The target is 1,4-dihydroxy-2-naphthoyl-CoA hydrolase from Acaryochloridaceae.

Target sequence: MYTRTVRLQDTDAAGVVYFTSALDICHEAFEDSLMGAGIDIRTFFSNPDTATPIIHADIDFLKPSFCGDQLTLQLSTHQLAEDEFEVRYNITAVNKGERLIAKATIRHVCINPINRQRQPLPKELVTWIQRWSLAMS

Starting minibinder: SPFRARPEDAERARALIDRLNAQLGYRGDFTLDLERRGDEWFLVFRERNSDLVTVIRVGPGFLVRQ

A model of the two together, with the target as the first chain:
Amino acid sequence: MYTRTVRLQDTDAAGVVYFTSALDICHEAFEDSLMGAGIDIRTFFSNPDTATPIIHADIDFLKPSFCGDQLTLQLSTHQLAEDEFEVRYNITAVNKGERLIAKATIRHVCINPINRQRQPLPKELVTWIQRWSLAMS
Amino acid sequence: SPFRARPEDAERARALIDRLNAQLGYRGDFTLDLERRGDEWFLVFRERNSDLVTVIRVGPGFLVRQ
Repeated sequence: MYTRTVRLQDTDAAGVVYFTSALDICHEAFEDSLMGAGIDIRTFFSNPDTATPIIHADIDFLKPSFCGDQLTLQLSTHQLAEDEFEVRYNITAVNKGERLIAKATIRHVCINPINRQRQPLPKELVTWIQRWSLAMS
Repeated sequence: SPFRARPEDAERARALIDRLNAQLGYRGDFTLDLERRGDEWFLVFRERNSDLVTVIRVGPGFLVRQ
């Protein structure tokens, strides 16, 4: 579970969180979960043989979120193919009672970053996917 | 289409994808289009040197009339 406070730079002129900031925060939670699984993210995101670029993102806002809100993100992983997975996020504000702010999905494919060809997910990522597949209730 | 993404949202989305997909090595080498697919709207990023396509679904509040 990843916790984060909404900063001023995350919000628009009306004081509401930008959808792109919310997706960026989701990616922070994704990175945190990789570290929680023992994956060295410096090595993972600089691997010359393996990249997992984003091919799809969406977010549905149920409620607005404002600067100073304390967010908790829960995520679950879903392998879609030997070379593809997605992560689903529940974004909850926990200040002033629990409020479900948004739900997001980010989908990734595994490629070789030099030749750009699809390839199977590495074993460490499959292990992380299996471990986190039941994390969201 | 008589609609486009707000310039600030398009710029922020480009910066997001450029950063989150930076491992690909072609910073800022995406074309960006707004496409309707059914009743939904997508920002579509196409990398110039591969078949990689990234889409972000956007709500109606992120569209302006051209």

Every structure and outcome here is a computed prediction, not a measurement.

## Design 1: Leu24 and Val55

What happens to binding if we change the binder's leucine 24 to tyrosine and valine 55 to serine? Predicted binding is roughly unchanged, so the starting design remains the running best.

On the binder's first helix, Leu24 only grazes target Ala51 and Pro53, while the larger tyrosine rests against both and Thr52. On the third strand, Ser55 keeps valine's hydrogen bonds to target Ile55 and Ala57. These join backbone to backbone, which may explain why the side chain can change.

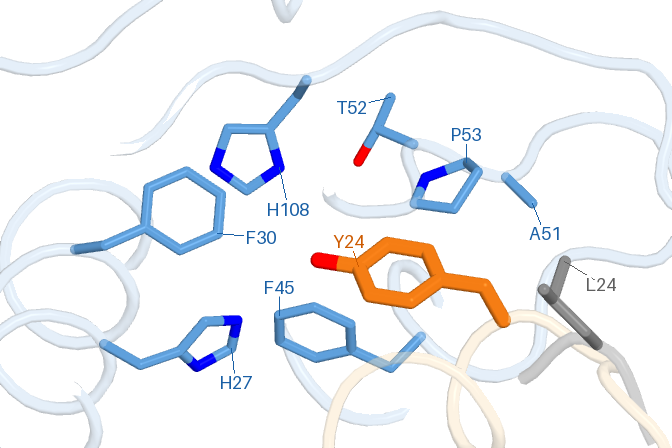
Leucine 24 to tyrosine, old binder overlaid on the new pose, with the old side chain gray, the new one orange, and target residues including Ala51, Thr52 and Pro53 blue. The close-ups each come from a single predicted structure, whose polar contacts are dashed; some don't hold up in repeat predictions, and the text doesn't count them.

## Design 2: Ile56 and Gly59

Would skipping isoleucine 56 to leucine and glycine 59 to proline mean missing a better binder? Yes, predicted binding is far better, and this becomes the running best.

Leu56, on the third strand, keeps the contact with target Ala57 and also reaches Phe19. In the following loop, Gly59 has no steady partner, but proline meets that same target ring. Covering an aromatic side chain with nonpolar carbon plausibly explains the gain, though neither substitution can claim it alone.

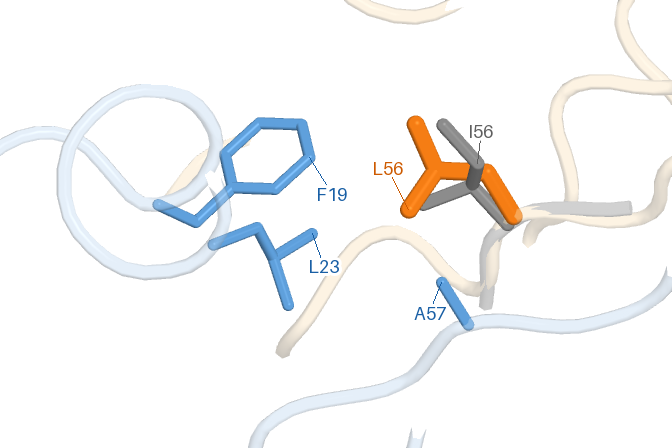
Isoleucine 56 to leucine, with target Phe19, Leu23 and Ala57.

## Design 3: Asn21 and Asn49

Is changing asparagine 21 to leucine and asparagine 49 to tyrosine likely to strengthen binding? No, it is predicted to weaken it greatly, so neither is kept.

The binder's helical Asn21 lies against target Pro53 and hydrogen-bonds to the backbone of Ile54. Leucine has no amide to make that bond and loses both contacts. Loop residue 49 goes from brushing target Arg116 to having no steady partner, so position 21 is the likelier cause.

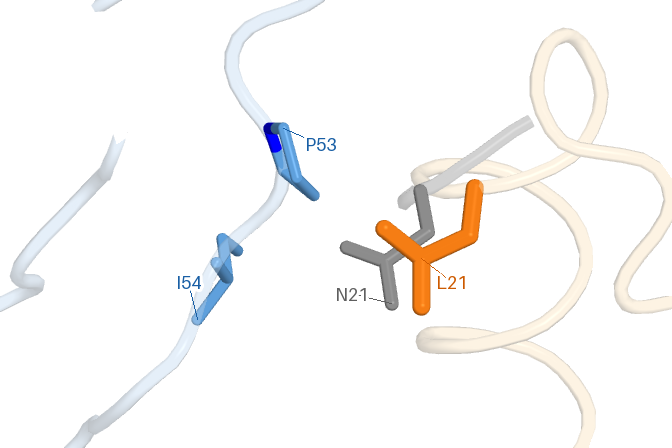
Asparagine 21 to leucine, with target Pro53 and Ile54.

## Design 4: Arg57 and Pro59

With arginine 57 to tyrosine and proline 59 to phenylalanine, would the binder hold on more firmly? No, the modelled grip is weaker, and the running best stands.

Tyr57 still touches target Asp58, but its neutral ring cannot replace arginine's salt bridges to Asp58 and Asp60. Phe59 leaves target Phe19 for Ile59 and Asp60, and binder Phe62 loses target Tyr18 and Phe19. New backbone pairing with target Ile59 apparently fails to make up for these losses.

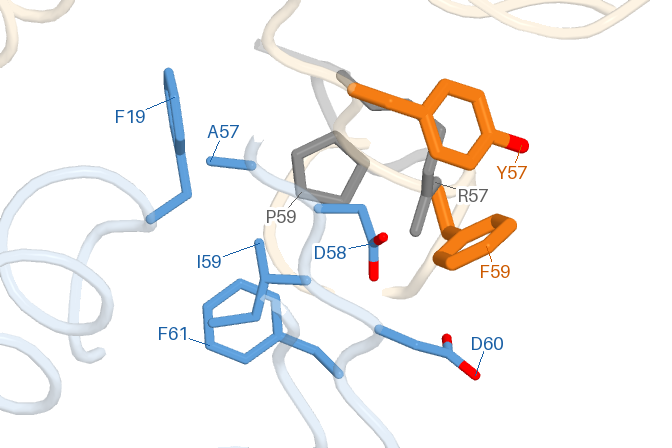
Arginine 57 to tyrosine and proline 59 to phenylalanine, with target Phe19, Asp58, Ile59 and Asp60.

## Design 5: Leu52 and Val55

Does changing leucine 52 to isoleucine and valine 55 to tyrosine improve binding, or is it a liability? Neither: the prediction is neutral, and the pair is set aside.

Loop residue 52 trades target Pro53 for Ile111, one nonpolar partner for another. Tyr55 makes the same backbone bonds as valine, and its ring finds no steady contact of its own.

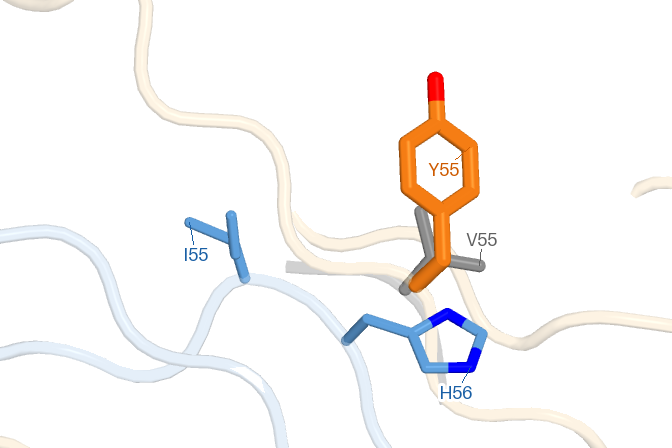
Valine 55 to tyrosine, with target Ile55 and His56.

## Design 6: Asn21 and Asn49

Where does the design with asparagine 21 to methionine and asparagine 49 to glutamine land relative to the running best? Far below it in predicted binding, so it goes no further.

Gln49 skims target Arg116 just as asparagine does. Met21 preserves the contact with target Pro53 but cannot hydrogen-bond to the Ile54 backbone. Leucine and methionine share that loss, suggesting that nonpolar contact here cannot replace the polar bond.

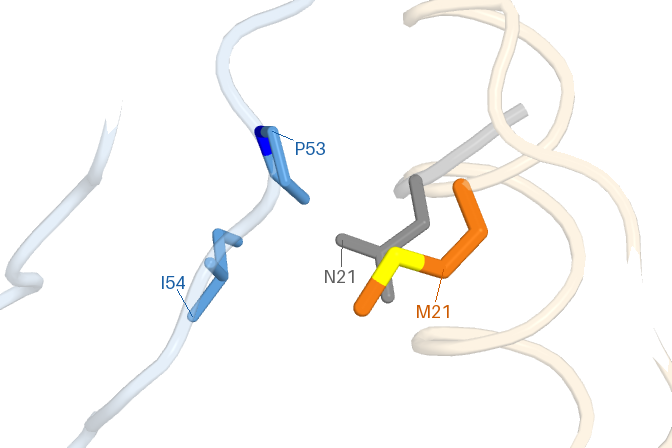
Asparagine 21 to methionine, with target Pro53 and Ile54.

## Design 7: Leu16 and Gln23

What happens if we go with leucine 16 to isoleucine and glutamine 23 to methionine? Predicted binding gets weaker, and we keep neither.

Both sit on the binder's first helix. Leu16 lies against target Thr20 and Asp24, whereas isoleucine, branching closer to the backbone, meets Thr20 and Leu23. Met23 touches target His27 but gives up glutamine's hydrogen bond to it. Either the altered fit or the lost bond could be responsible.

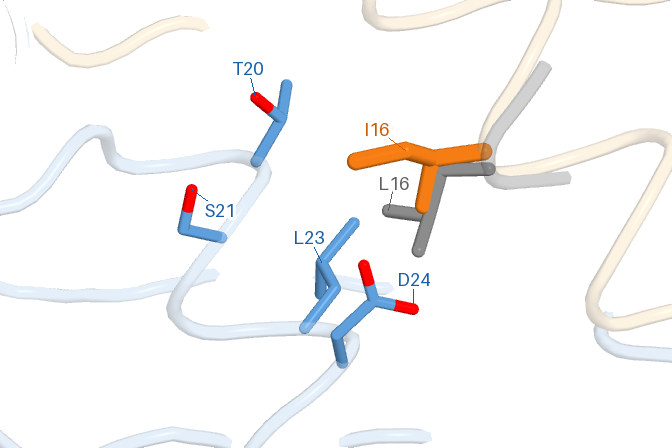
Leucine 16 to isoleucine, with target Thr20, Leu23 and Asp24.

## Design 8: Leu16 and Leu24

Would dropping leucine 16 to glutamine and leucine 24 to valine from the panel cost us a better binder? No, predicted binding declines sharply, so both can go.

In the running best, Leu24 nestles among target His27, Phe30, Phe45, Thr52, Pro53, Ile54 and His108. The shorter valine retains only Phe45 and Thr52. Gln16 stays against target Thr20 and swaps packing for a hydrogen bond at Asp24. Reduced nonpolar contact at either position may contribute.

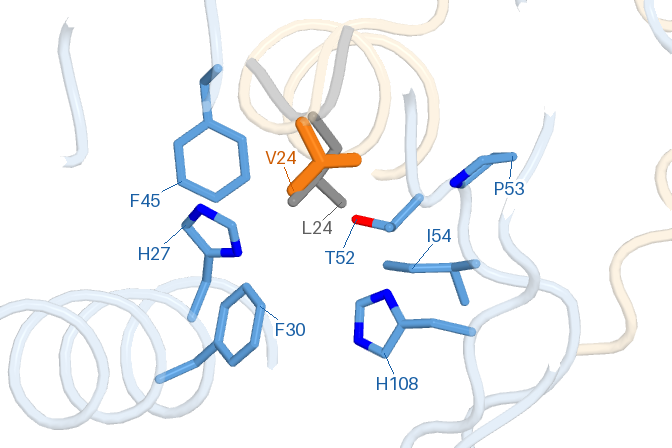
Leucine 24 to valine, with target His27, Phe30, Phe45 and Thr52.

## Design 9: Leu16 and Leu24

Are leucine 16 to arginine and leucine 24 to arginine likely to strengthen binding? No, computed binding is much weaker, and the running best stays.

Arg16 keeps leucine's partners and adds a salt bridge to target Asp24, but binder Arg19 loses its own bridge to that residue. Arg24 leaves the largely nonpolar pocket, an awkward home for a charge, and merely brushes target Ser46. The two effects cannot be separated.

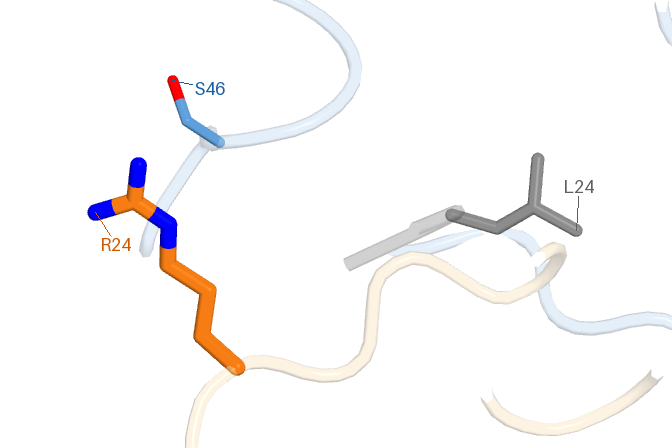
Leucine 24 to arginine, old binder overlaid on the new pose, with target Ser46.

## Design 10: Arg27 and Phe62

Would the binder hold more firmly with arginine 27 to threonine and phenylalanine 62 to lysine? No, it is expected to hold about as firmly as before, and neither is adopted.

Of these loop residues, Thr27 gives up only a glancing contact with target Arg116. Lys62 loses phenylalanine's contacts with target Tyr18 and Phe61 but stays against Phe19. Lysine's long carbon chain may partly stand in for the ring.

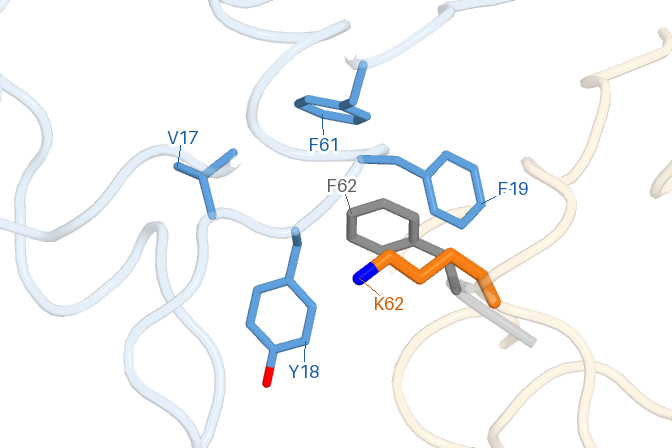
Phenylalanine 62 to lysine, with target Tyr18, Phe19 and Phe61.

## Design 11: Phe3 and Glu47

Do phenylalanine 3 to isoleucine and glutamate 47 to aspartate improve binding, or are they a liability? They improve predicted binding, and both join the running best.

Loop residue 3 has no lasting target contact in either form. On the binder's second strand, Asp47 keeps glutamate's salt bridge to target Arg116 with a side chain one carbon shorter. The contacts do not explain the gain.

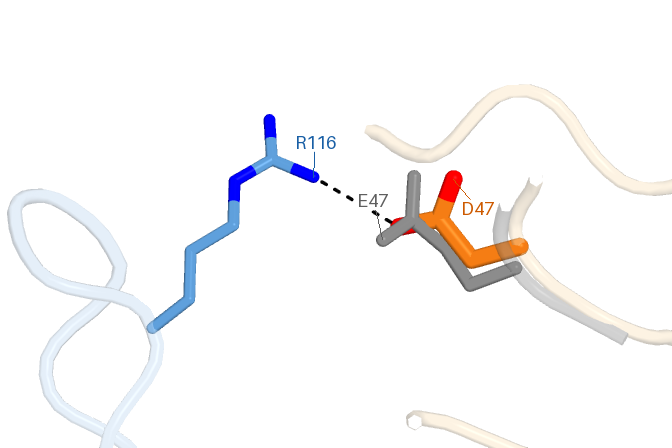
Glutamate 47 to aspartate, with target Arg116.

## Design 12: Leu24 and Phe62

Where do leucine 24 to tryptophan and phenylalanine 62 to tryptophan put the binder? Below the running best in predicted binding, so neither carries forward.

Trp24 remains in the pocket, reaching target Phe44, Phe85 and His108 while losing Pro53 and Ile54. Trp62 keeps target Phe19 and adds Tyr18. The bulkier rings may fit less comfortably despite their reach, but the contacts give no clear cause.

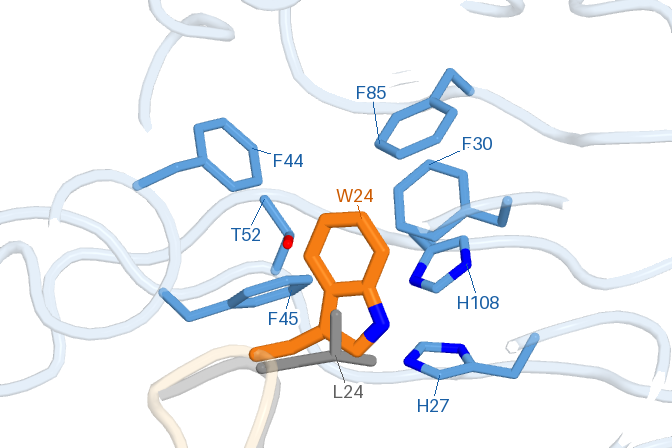
Leucine 24 to tryptophan, with target Phe30, Phe44, Phe45 and Phe85.

## Design 13: Arg27 and Val55

What happens to binding with arginine 27 to glutamate and valine 55 to isoleucine? Very little in the prediction, so the running best is unchanged.

Where Arg27 grazes target Arg116, Glu27 makes a backbone hydrogen bond to it, but the reversed charge yields no salt bridge. Ile55 preserves the pairing with target Ile55 and Ala57, again suggesting that this position works mainly through its backbone.

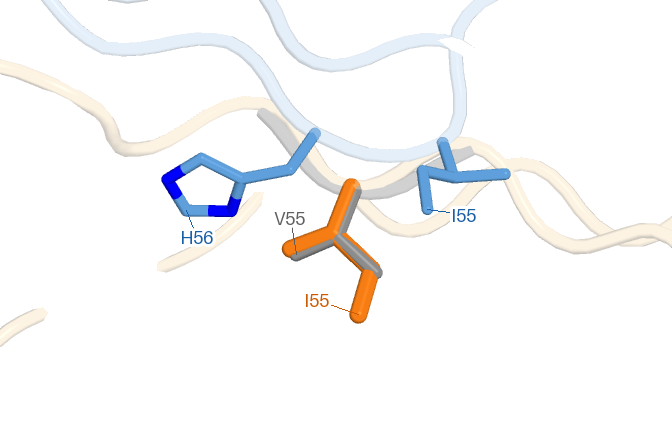
Valine 55 to isoleucine, with target Ile55 and His56.

## Design 14: Leu24 and Val55

Would leaving out leucine 24 to proline and valine 55 to tyrosine mean missing a better binder? No, modelled binding is about the same, and both are left out.

Tyr55 maintains the strand pairing. Pro24 gives up the pocket and the backbone bond to target Thr52, settling against Ser46 instead. Binder Gln23 picks up target Thr50 and Ala51, which may compensate. Filling the pocket therefore seems not to be essential.

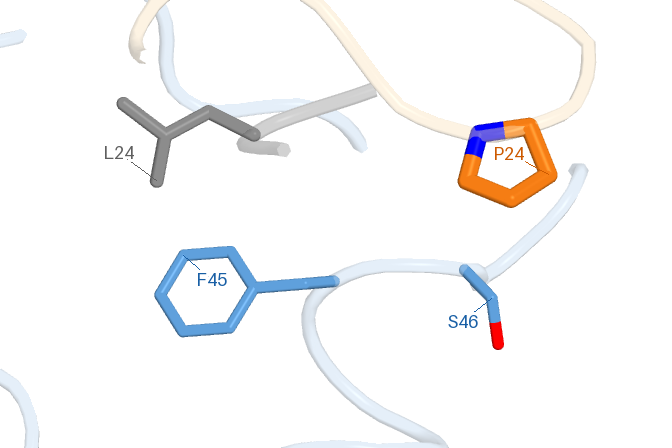
Leucine 24 to proline, old binder overlaid on the new pose, with target Phe45 and Ser46.

## Design 15: Arg12 and Leu52

Is changing arginine 12 to serine and leucine 52 to aspartate likely to strengthen binding? No, predicted binding falls steeply, and the pair is discarded.

On the helix, Ser12 still touches target Tyr18 but loses arginine's hydrogen bond to it. Asp52 gives up leucine's nonpolar contact with target Pro53 and only skims Arg116. Binder Leu56 also loses target Phe19. Either substitution, or both, could drive the drop.

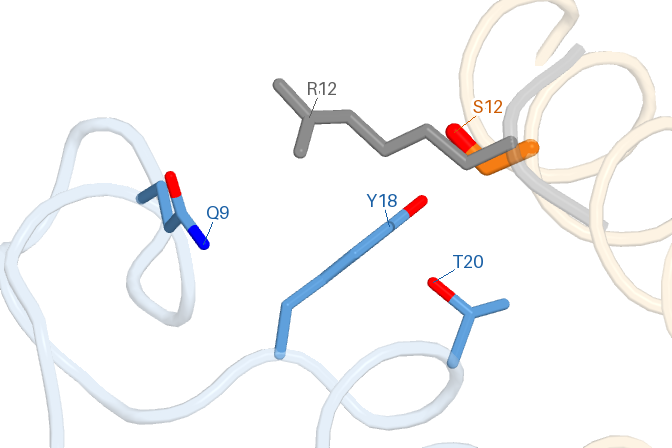
Arginine 12 to serine, with target Gln9, Tyr18 and Thr20.

## Design 16: Thr54 and Arg57

With threonine 54 to serine and arginine 57 to lysine, would the binder grip more firmly? No, the computed grip is about the same, so the running best remains.

Ser54 loses threonine's packing against target Ile54 but keeps the hydrogen bond to its backbone. Lys57 loses the bond to target Ile59 yet retains the salt bridge to Asp60. Preserving the hydroxyl and the positive charge appears to be enough.

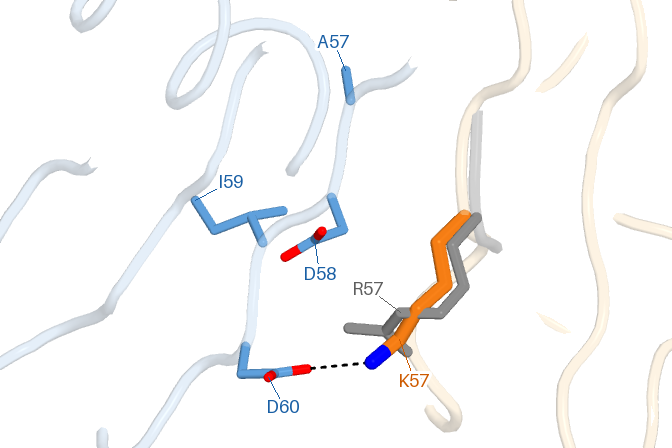
Arginine 57 to lysine, with target Ala57, Asp58, Ile59 and Asp60.

## Design 17: Ala13 and Leu52

Do alanine 13 to glycine and leucine 52 to valine help binding or hurt it? Neither, by prediction, and they are not carried forward.

Helix residue 13 hardly reaches target Thr20 with or without its methyl group. Val52 keeps leucine's contact with target Pro53. Together with the earlier isoleucine, this suggests that position 52 accepts a range of branched nonpolar side chains.

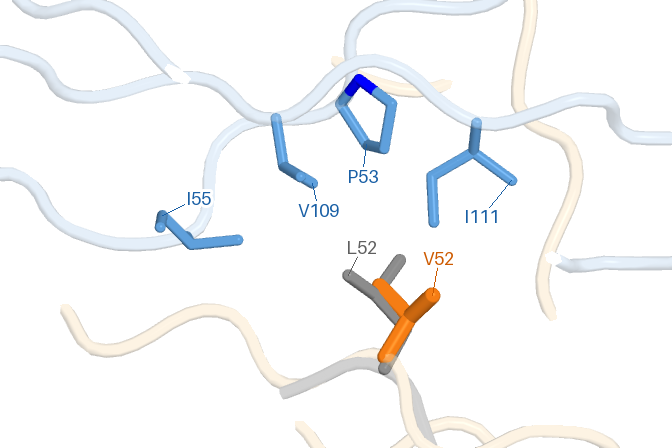
Leucine 52 to valine, with target Pro53, Ile55, Val109 and Ile111.

## Design 18: Ala5 and Phe62

Where does the design with alanine 5 to valine and phenylalanine 62 to tyrosine land relative to the running best? Above it in predicted binding, so both are kept.

Loop residue 5 has no steady target partner before or after. Tyr62 keeps a ring against target Phe19, and its added hydroxyl allows a hydrogen bond to that residue's backbone. The bond is a plausible source of the gain, though tyrosine is never tested alone.

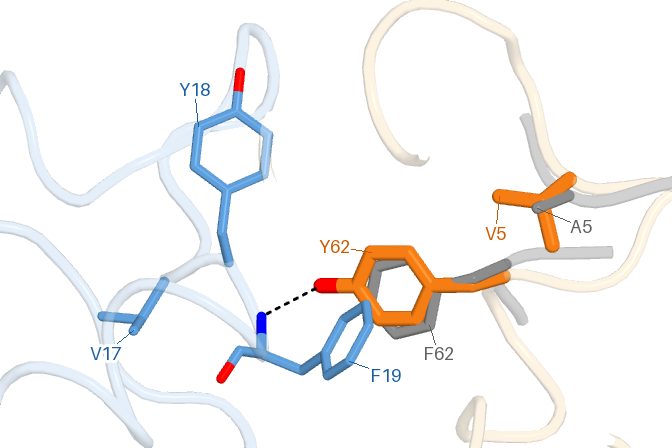
Phenylalanine 62 to tyrosine and alanine 5 to valine, with target Val17, Tyr18 and Phe19.

## What the predictions favor

Design 18 is the overall best, with a confidently modelled interface and far better predicted binding than the start. It carries Ile3, Val5, Asp47, Leu56, Pro59 and Tyr62.

Final sequence: SPIRVRPEDAERARALIDRLNAQLGYRGDFTLDLERRGDEWFLVFRDRNSDLVTVLRVPPGYLVRQ

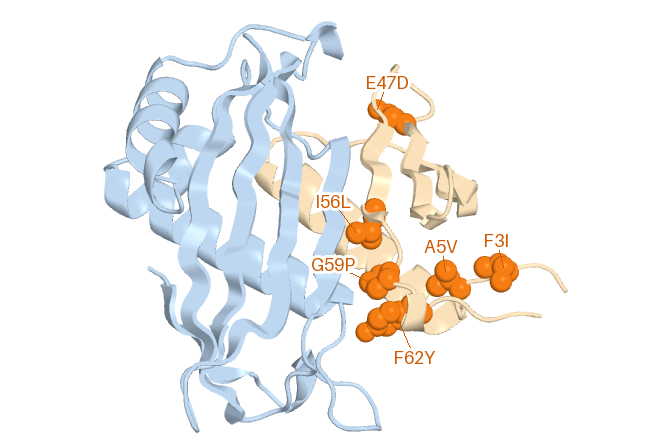
The final complex, target pale blue and binder pale orange, with side chains that differ from the start as orange spheres.

The predictions favor a binder strand paired with the backbone of target Ile55 and Ala57, and nonpolar cover for target Phe19 from binder Leu56, Pro59 and Tyr62. Along that strand, they suggest a hydroxyl at 54 and a positive charge at 57, while 55 accepts varied side chains. Nearby, an acid at 47 suits target Arg116, and a branched nonpolar residue suits binder position 52.

On the binder's helix, they favor keeping Asn21 for the target's Ile54 backbone, Arg12 for its Tyr18, and Leu16 and Arg19 by its Asp24. Binder Leu24 fits the pocket around target Phe30 and Phe45, although a proline design does about as well without filling it.

Because the substitutions come in pairs, blame for any one is an inference. Still, the predictions argue against nonpolar replacements for Asn21, replacing Leu16, removing the charge at 57 along with Pro59, tryptophans at both 24 and 62, and serine at 12 combined with aspartate at 52.